# Mutating a minibinder against the bacterial ribonuclease P protein

The target is the protein component of bacterial ribonuclease P: MEGLINRKFRLTKRTDFERVRREGTSYAHPLIVLVACRSEVSPEQAAPENGPNETPERLRIAVAAGKSIGNAVARNYAKRRMREAIRPLIAYMVTGWDLLFLARRPQQKADFEALQHAVKTVLRRAKLLKETR

The starting minibinder is: DDLFDEFLDELKKKKNEKLIKIYKQIKKLIKKDPDSKESKKKFLKLKSSLIEVAEENPADKDLAYDIFDIAKFKFFGTEIDITPW

Modelled complex:
Amino acid sequence: MEGLINRKFRLTKRTDFERVRREGTSYAHPLIVLVACRSEVSPEQAAPENGPNETPERLRIAVAAGKSIGNAVARNYAKRRMREAIRPLIAYMVTGWDLLFLARRPQQKADFEALQHAVKTVLRRAKLLKETR
Amino acid sequence: DDLFDEFLDELKKKKNEKLIKIYKQIKKLIKKDPDSKESKKKFLKLKSSLIEVAEENPADKDLAYDIFDIAKFKFFGTEIDITPW
């Protein structure tokens, strides 16, 4: 269970991907690009017992790798590495956002610590990490 | 400006005039209307120019491919199956 990404953190709907494409703000790092878009309140997600103005804030994440990364094995590997770099940071992320991480080619030669630093860097630029003070 | 300003810094380090020109064309298309068929068609025509840059200048190959893949996301979203360069 601890090794699984919670399904509520997964960005899966095509209409949500289209909104992120059109409306998202992008933050580039040599290893990745983050595209961040504020979540929409879904009528289907609203719980009647919670009242009309209480909707659970969501954090949903997707990872992507284009064909220039390489074959399917290379793309799946890049996506897996990004998920692992993101996973320990989820508890520190601001909710209410849909996030897409795109792999860049230099990621292939970077170690995991460099990738995790890149993830932190784009999240900080986007102001998506919770302040400790 | 977020994506384009950050890529410009990397492009200046490469000093590749062909790549900078292609980047500026892509930036202009995205700022004009990335959803129009005309802008998407013009972007796809730049693929051969990016392949040429990558073949002529191997040191710039990664940046050229990254620019194309990320721009393709801006024009097409999840339709990102570009043939290998």

Every structure and binding outcome described here is computed rather than measured.

## I70F

It is I70F that comes first, and predicted binding improves. In binder helix 4, Ile70 touches target Val33 and Arg104, whereas Phe70 lies against Ser26. The larger ring plausibly reaches the target's strand better. This design becomes the incumbent.

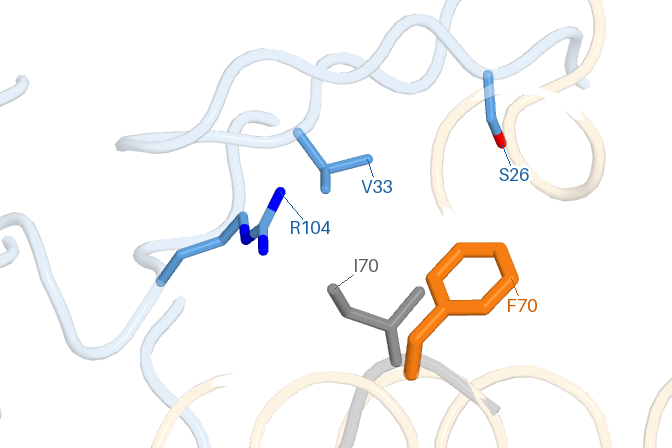
I70F beside target Ser26, Val33 and Arg104, with the old side chain gray, the new one orange and the target's residues blue. These views use one predicted model apiece and draw its polar contacts as dashes; the description keeps to bonds found in a majority of the models.

## F75Y

Once F75Y is adopted, the binder is predicted to bind more loosely. Either ring at this helix 4 position only grazes target Arg21, so the added hydroxyl gains nothing evident. Elsewhere, binder Asp35 loses its salt bridge to Arg21, and binder Leu3 its backbone hydrogen bond to target Ser26.

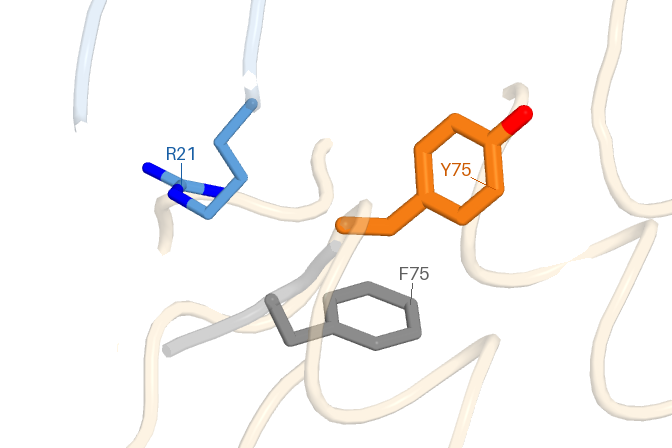
F75Y with target Arg21.

## E6D+E56V

The E6D+E56V form grips the target less tightly in the model. In helix 1, Asp6 keeps the salt bridge to target Arg125 and adds a hydrogen bond to the backbone of Ala28, but binder Leu3 loses its backbone bond to target Ser26. Position 56, in helix 3, has no lasting target contact either way. The pairing leaves the cause open.

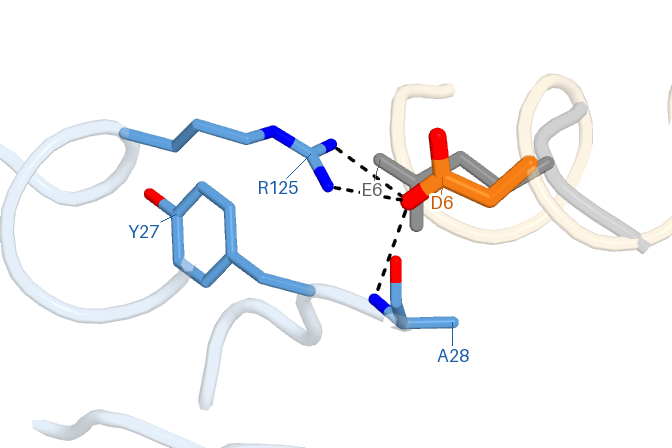
E6D with target Tyr27, Ala28 and Arg125.

## Y65H+I80F

Judged against the incumbent, Y65H+I80F greatly diminishes predicted binding. His65 in helix 4 meets target Ser68 and Arg105, as the tyrosine does. On the binder's strand, Phe80 spreads beyond target Ala64 to Ala65, Gly66 and Leu102. That broader contact does not carry the pair, and we cannot yet separate their effects.

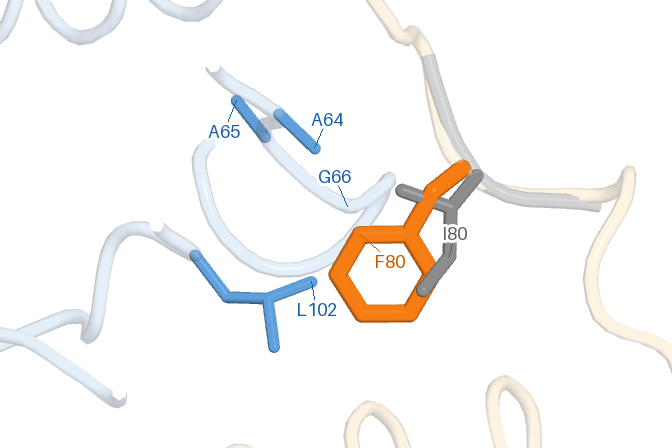
I80F with target Ala64, Ala65, Gly66 and Leu102.

## D66E

With D66E, modelled binding worsens. Glu66 in helix 4 preserves both the salt bridge to target Arg104 and the hydrogen bond to the backbone of Arg105. Its extra methylene may nudge the binder out of position, since binder Leu3 loses its backbone bond to target Ser26.

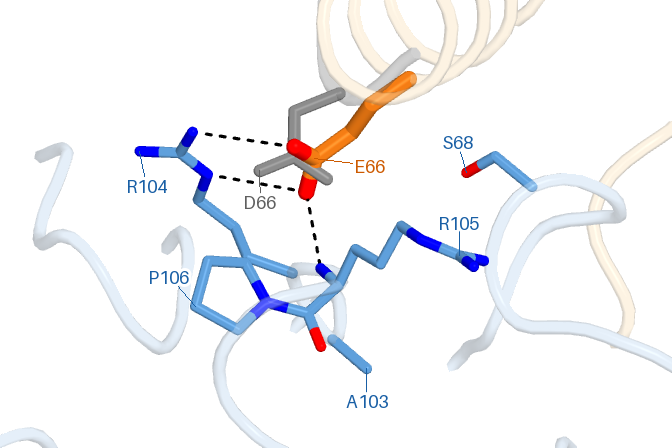
D66E with target Ser68, Arg104, Arg105 and Pro106.

## D2N+E79G

Once D2N+E79G is in place, the binder is expected to bind more tightly. Asp2 in helix 1 only brushes target Ser26, whereas Asn2 pairs backbone to backbone with it, rests against Tyr27 and hydrogen-bonds to the backbone of Ala28. In the loop before the binder's strand, Gly79 turns a glancing contact with target Lys67 into a backbone hydrogen bond, perhaps through its flexibility. Either mutation could be responsible, and both join I70F in the new incumbent.

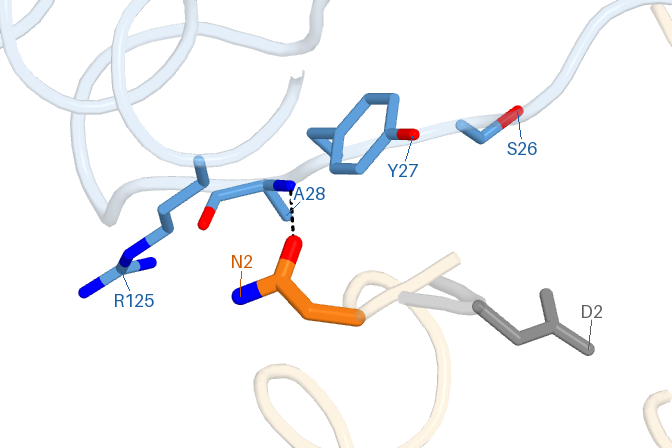
D2N with target Ser26, Tyr27, Ala28 and Arg125.

## Y65H

The Y65H form has a far weaker predicted grip. Histidine again meets the same target residues as tyrosine, Ser68 and Arg105, so the partners alone do not explain it. The larger tyrosine ring probably covers them better and stacks more favorably with arginine. This mutation could account for the earlier loss with Y65H+I80F.

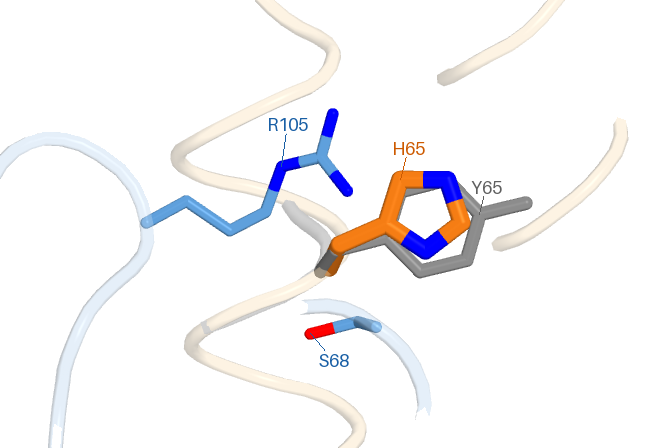
Y65H with target Ser68 and Arg105.

## K74M+I80F

Compared with the incumbent, K74M+I80F diminishes computed binding. Lys74 in helix 4 hydrogen-bonds to the backbone of target Arg21; methionine can bond through its own backbone but has no amine to offer. Phe80 adds target Ala65 to the isoleucine's current partners, while binder Asn2 loses its hold on target Ser26, Tyr27 and Ala28.

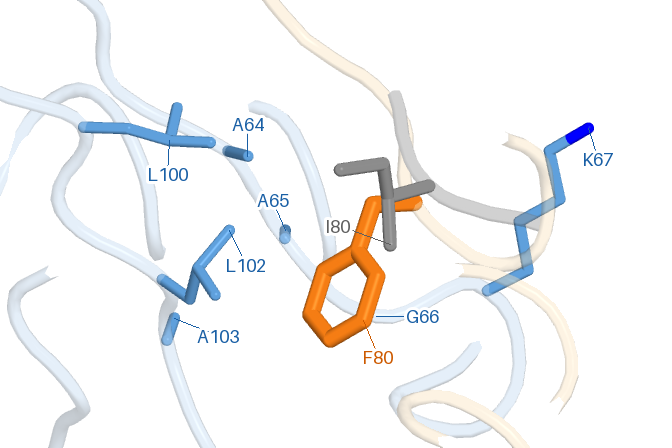
I80F with target Ala64, Ala65, Gly66 and Leu102.

## K28E+K74M

For K28E+K74M, predicted binding worsens sharply. Position 28, in binder helix 2, has no steady target partner with either charge. Met74 again gives up the lysine's bond to the backbone of target Arg21, and the binder's N-terminus loses contacts with target Thr25, Ser26 and Tyr27. Suspicion falls on the recurring K74M.

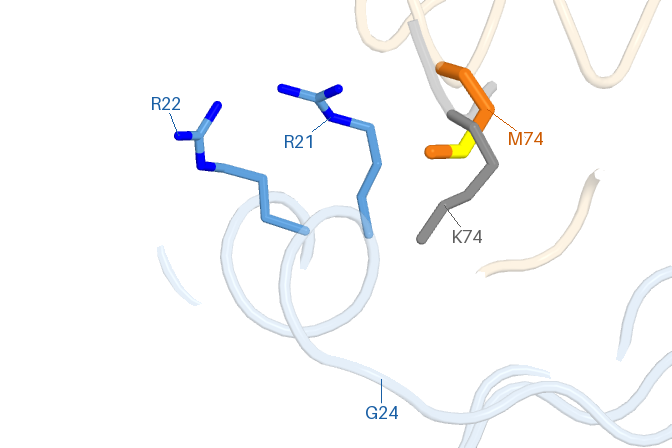
K74M with target Arg21, Arg22 and Gly24.

## K74M

Once K74M is introduced alone, the binder is predicted to bind far more loosely. Methionine lies against target Arg21, but this apparently cannot replace the lysine's hydrogen bond, and the same N-terminal contacts disappear. K28E is therefore not needed for a large loss. The milder drop with K74M+I80F hints that Phe80 compensates somewhat, although it is never tested alone.

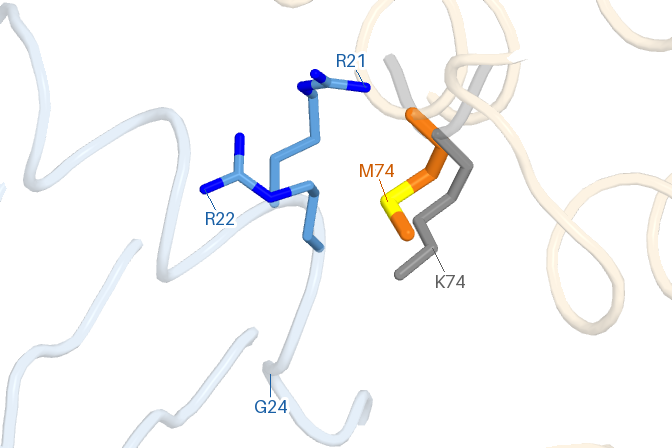
K74M with target Arg21, Arg22 and Gly24.

## L3A+W85Q

The L3A+W85Q form grips about as tightly as the incumbent in the model. Ala3 in helix 1 keeps the backbone bond to target Ser26 but no longer reaches Ala28 or Val33. At the C-terminus, Trp85 nestles among target residues including Phe9, Ile61, Ile86 and Ile90, whereas Gln85 only skims Glu2 and Arg10.

The contacts do not readily explain why so much can go at no apparent cost, though new bonds from binder Glu6 to target Ala28 and Arg125 may help. Neither mutation is carried forward.

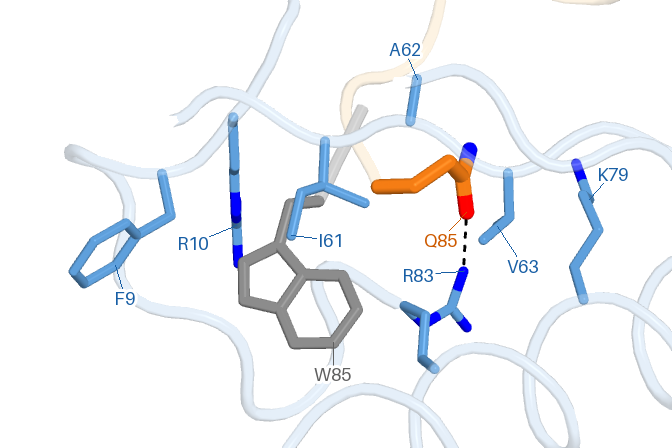
W85Q with target Phe9, Arg10, Ile61 and Arg83.

## K74Y+F75Y

Judged against the incumbent, K74Y+F75Y markedly diminishes predicted binding. Like methionine, Tyr74 retains the bond from its own backbone to target Arg21 but loses the one the lysine side chain supplies. Tyr75 remains marginal to Arg21. Both positions have already proved sensitive on their own, so both may contribute.

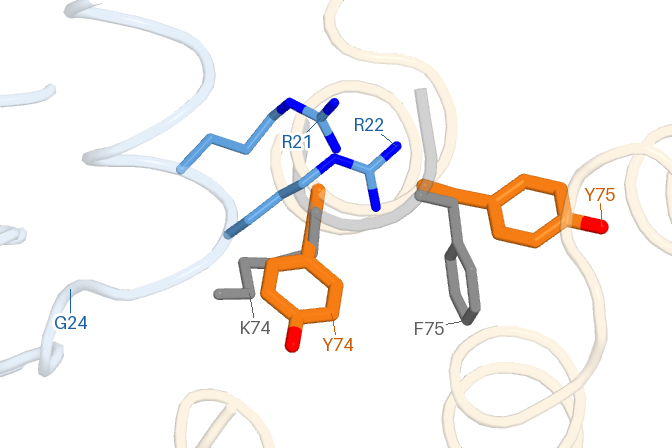
K74Y+F75Y with target Arg21, Arg22 and Gly24.

## N2S+E6Y

With N2S+E6Y, computed binding worsens greatly. Ser2 only brushes target Ser26, giving up the asparagine's hydrogen bonds, and Tyr6 touches target Ala28 just as glutamate does. Binder Leu3 also loses its backbone pairing with Ser26. Helix 1 seems to come loose, though neither mutation can be singled out.

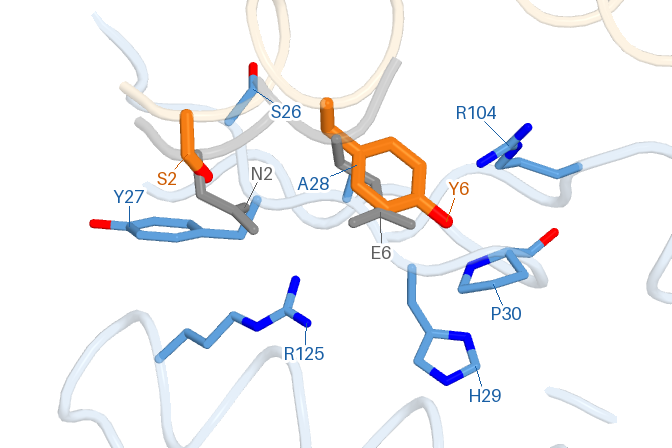
N2S+E6Y with target Ser26, Tyr27, Ala28 and Arg125.

## E6D

Once E6D is made on its own, the binder is expected to bind more loosely. Asp6 gains a salt bridge to target Arg125 and a hydrogen bond to the backbone of Ala28, but binder Asn2 loses its bonds to target Ser26 and Ala28. The shorter acid may satisfy itself at the expense of the helix's fit, which would also explain E6D+E56V.

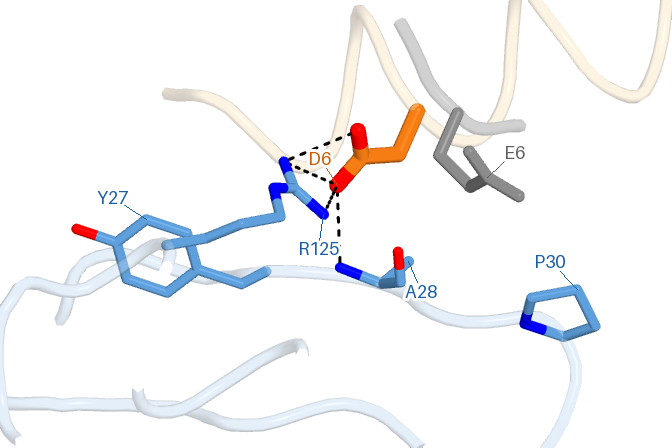
E6D with target Tyr27, Ala28, Pro30 and Arg125.

## L3H+E10I

The L3H+E10I form is predicted to grip far less tightly. Leu3 lies along target Ser26, Tyr27, Ala28 and Val33, whereas His3 makes no stable contact. Further along helix 1, Ile10 trades the glutamate's salt bridge to target Arg104 for contact with Pro30. Either loss could matter.

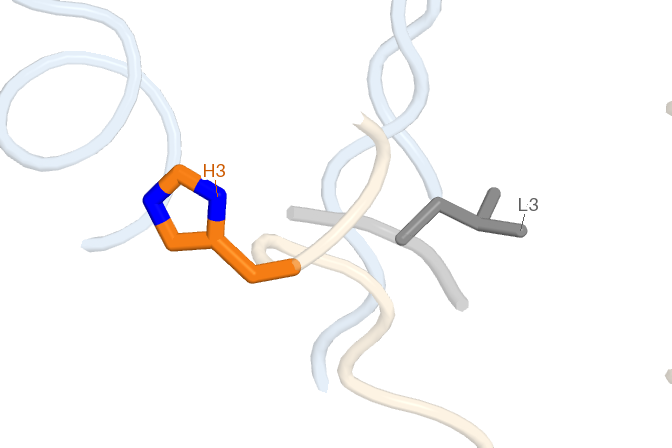
L3H, with the old binder laid onto the new pose and no target residue close enough to draw.

## E10Q+F70L

Against the incumbent, E10Q+F70L greatly diminishes modelled binding. Gln10 reduces the salt bridge with target Arg104 to a neutral hydrogen bond, and Leu70 fails to hold target Ser26 and Val33 as the phenylalanine does. This fits the gain from I70F, but the lost charge may matter too.

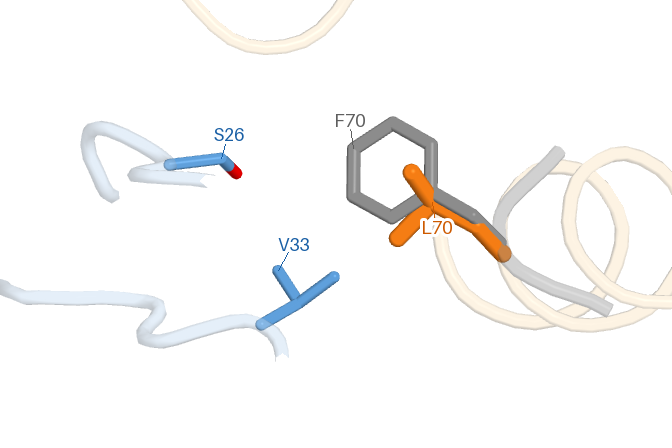
F70L with target Ser26 and Val33.

## K61W+T83K

For K61W+T83K, predicted binding worsens sharply. Trp61 in helix 4 removes a like charge near target Arg105 but makes little contact itself. On the binder's strand, Lys83 keeps the backbone pairing with target Val63 but loses the threonine's hydrogen bond to target Lys79. Setting a positive charge beside that lysine is a plausible cost, though not an isolated one.

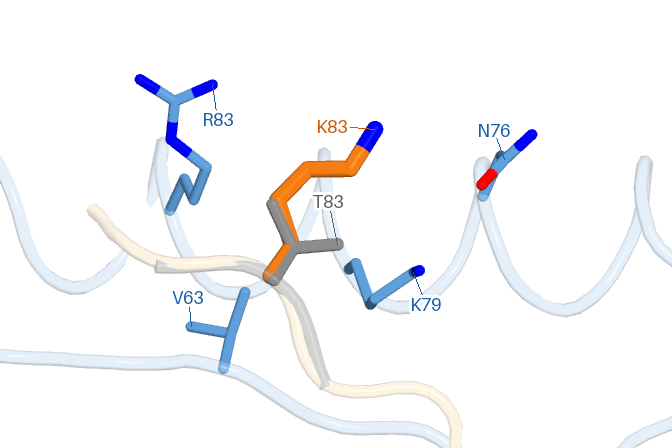
T83K with target Val63, Asn76, Lys79 and Arg83.

## What this target wants

The best design is D2N+I70F+E79G, with a confidently modelled interface and far better predicted binding than the start.

Its sequence is: DNLFDEFLDELKKKKNEKLIKIYKQIKKLIKKDPDSKESKKKFLKLKSSLIEVAEENPADKDLAYDIFDFAKFKFFGTGIDITPW

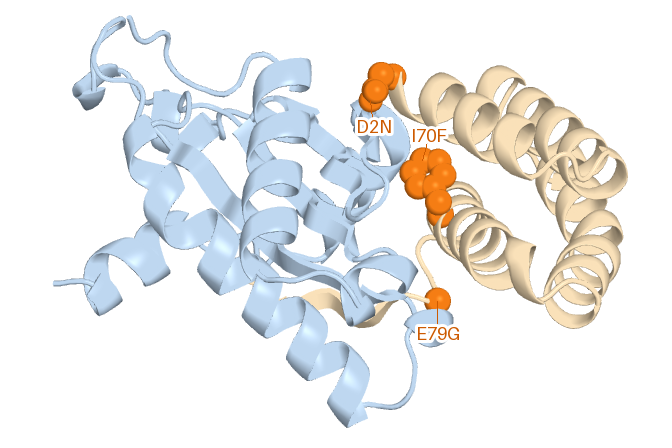
The final complex, with the target pale blue, the binder pale orange and the side chains that differ from the start as orange spheres.

The predictions favor a binder that secures the edges of the target's strands. In helix 1, binder Asn2 and Leu3 pair with the backbone of target Ser26, a pairing that frays in many weaker designs. On the other side, binder Gly79, Asp81 and Thr83 pair with target Lys67, Ala65 and Val63. Asn2 and Gly79 are supported only as a pair.

In helix 4, the single mutations favor tyrosine at 65 against target Arg105, phenylalanine at 70 over Ser26 and Val33, and lysine at 74 for the backbone of Arg21. Binder acids meet the basic surface: Glu10 and Asp66 at target Arg104, Asp62 at Arg105, Asp35 at Arg21, and Asp81 at Arg75 and Lys79. Length counts as well as charge, with glutamate preferred at 6 and aspartate at 66.

The predictions argue against histidine at 65, methionine at 74 and tyrosine at 75 and, on paired evidence only, against neutralizing Glu10 or placing lysine at 83. Contacts alone are a poor guide: Asp6 adds bonds yet lowers predicted binding, while the extensively engaged Trp85 can be replaced, alongside L3A, with little predicted change.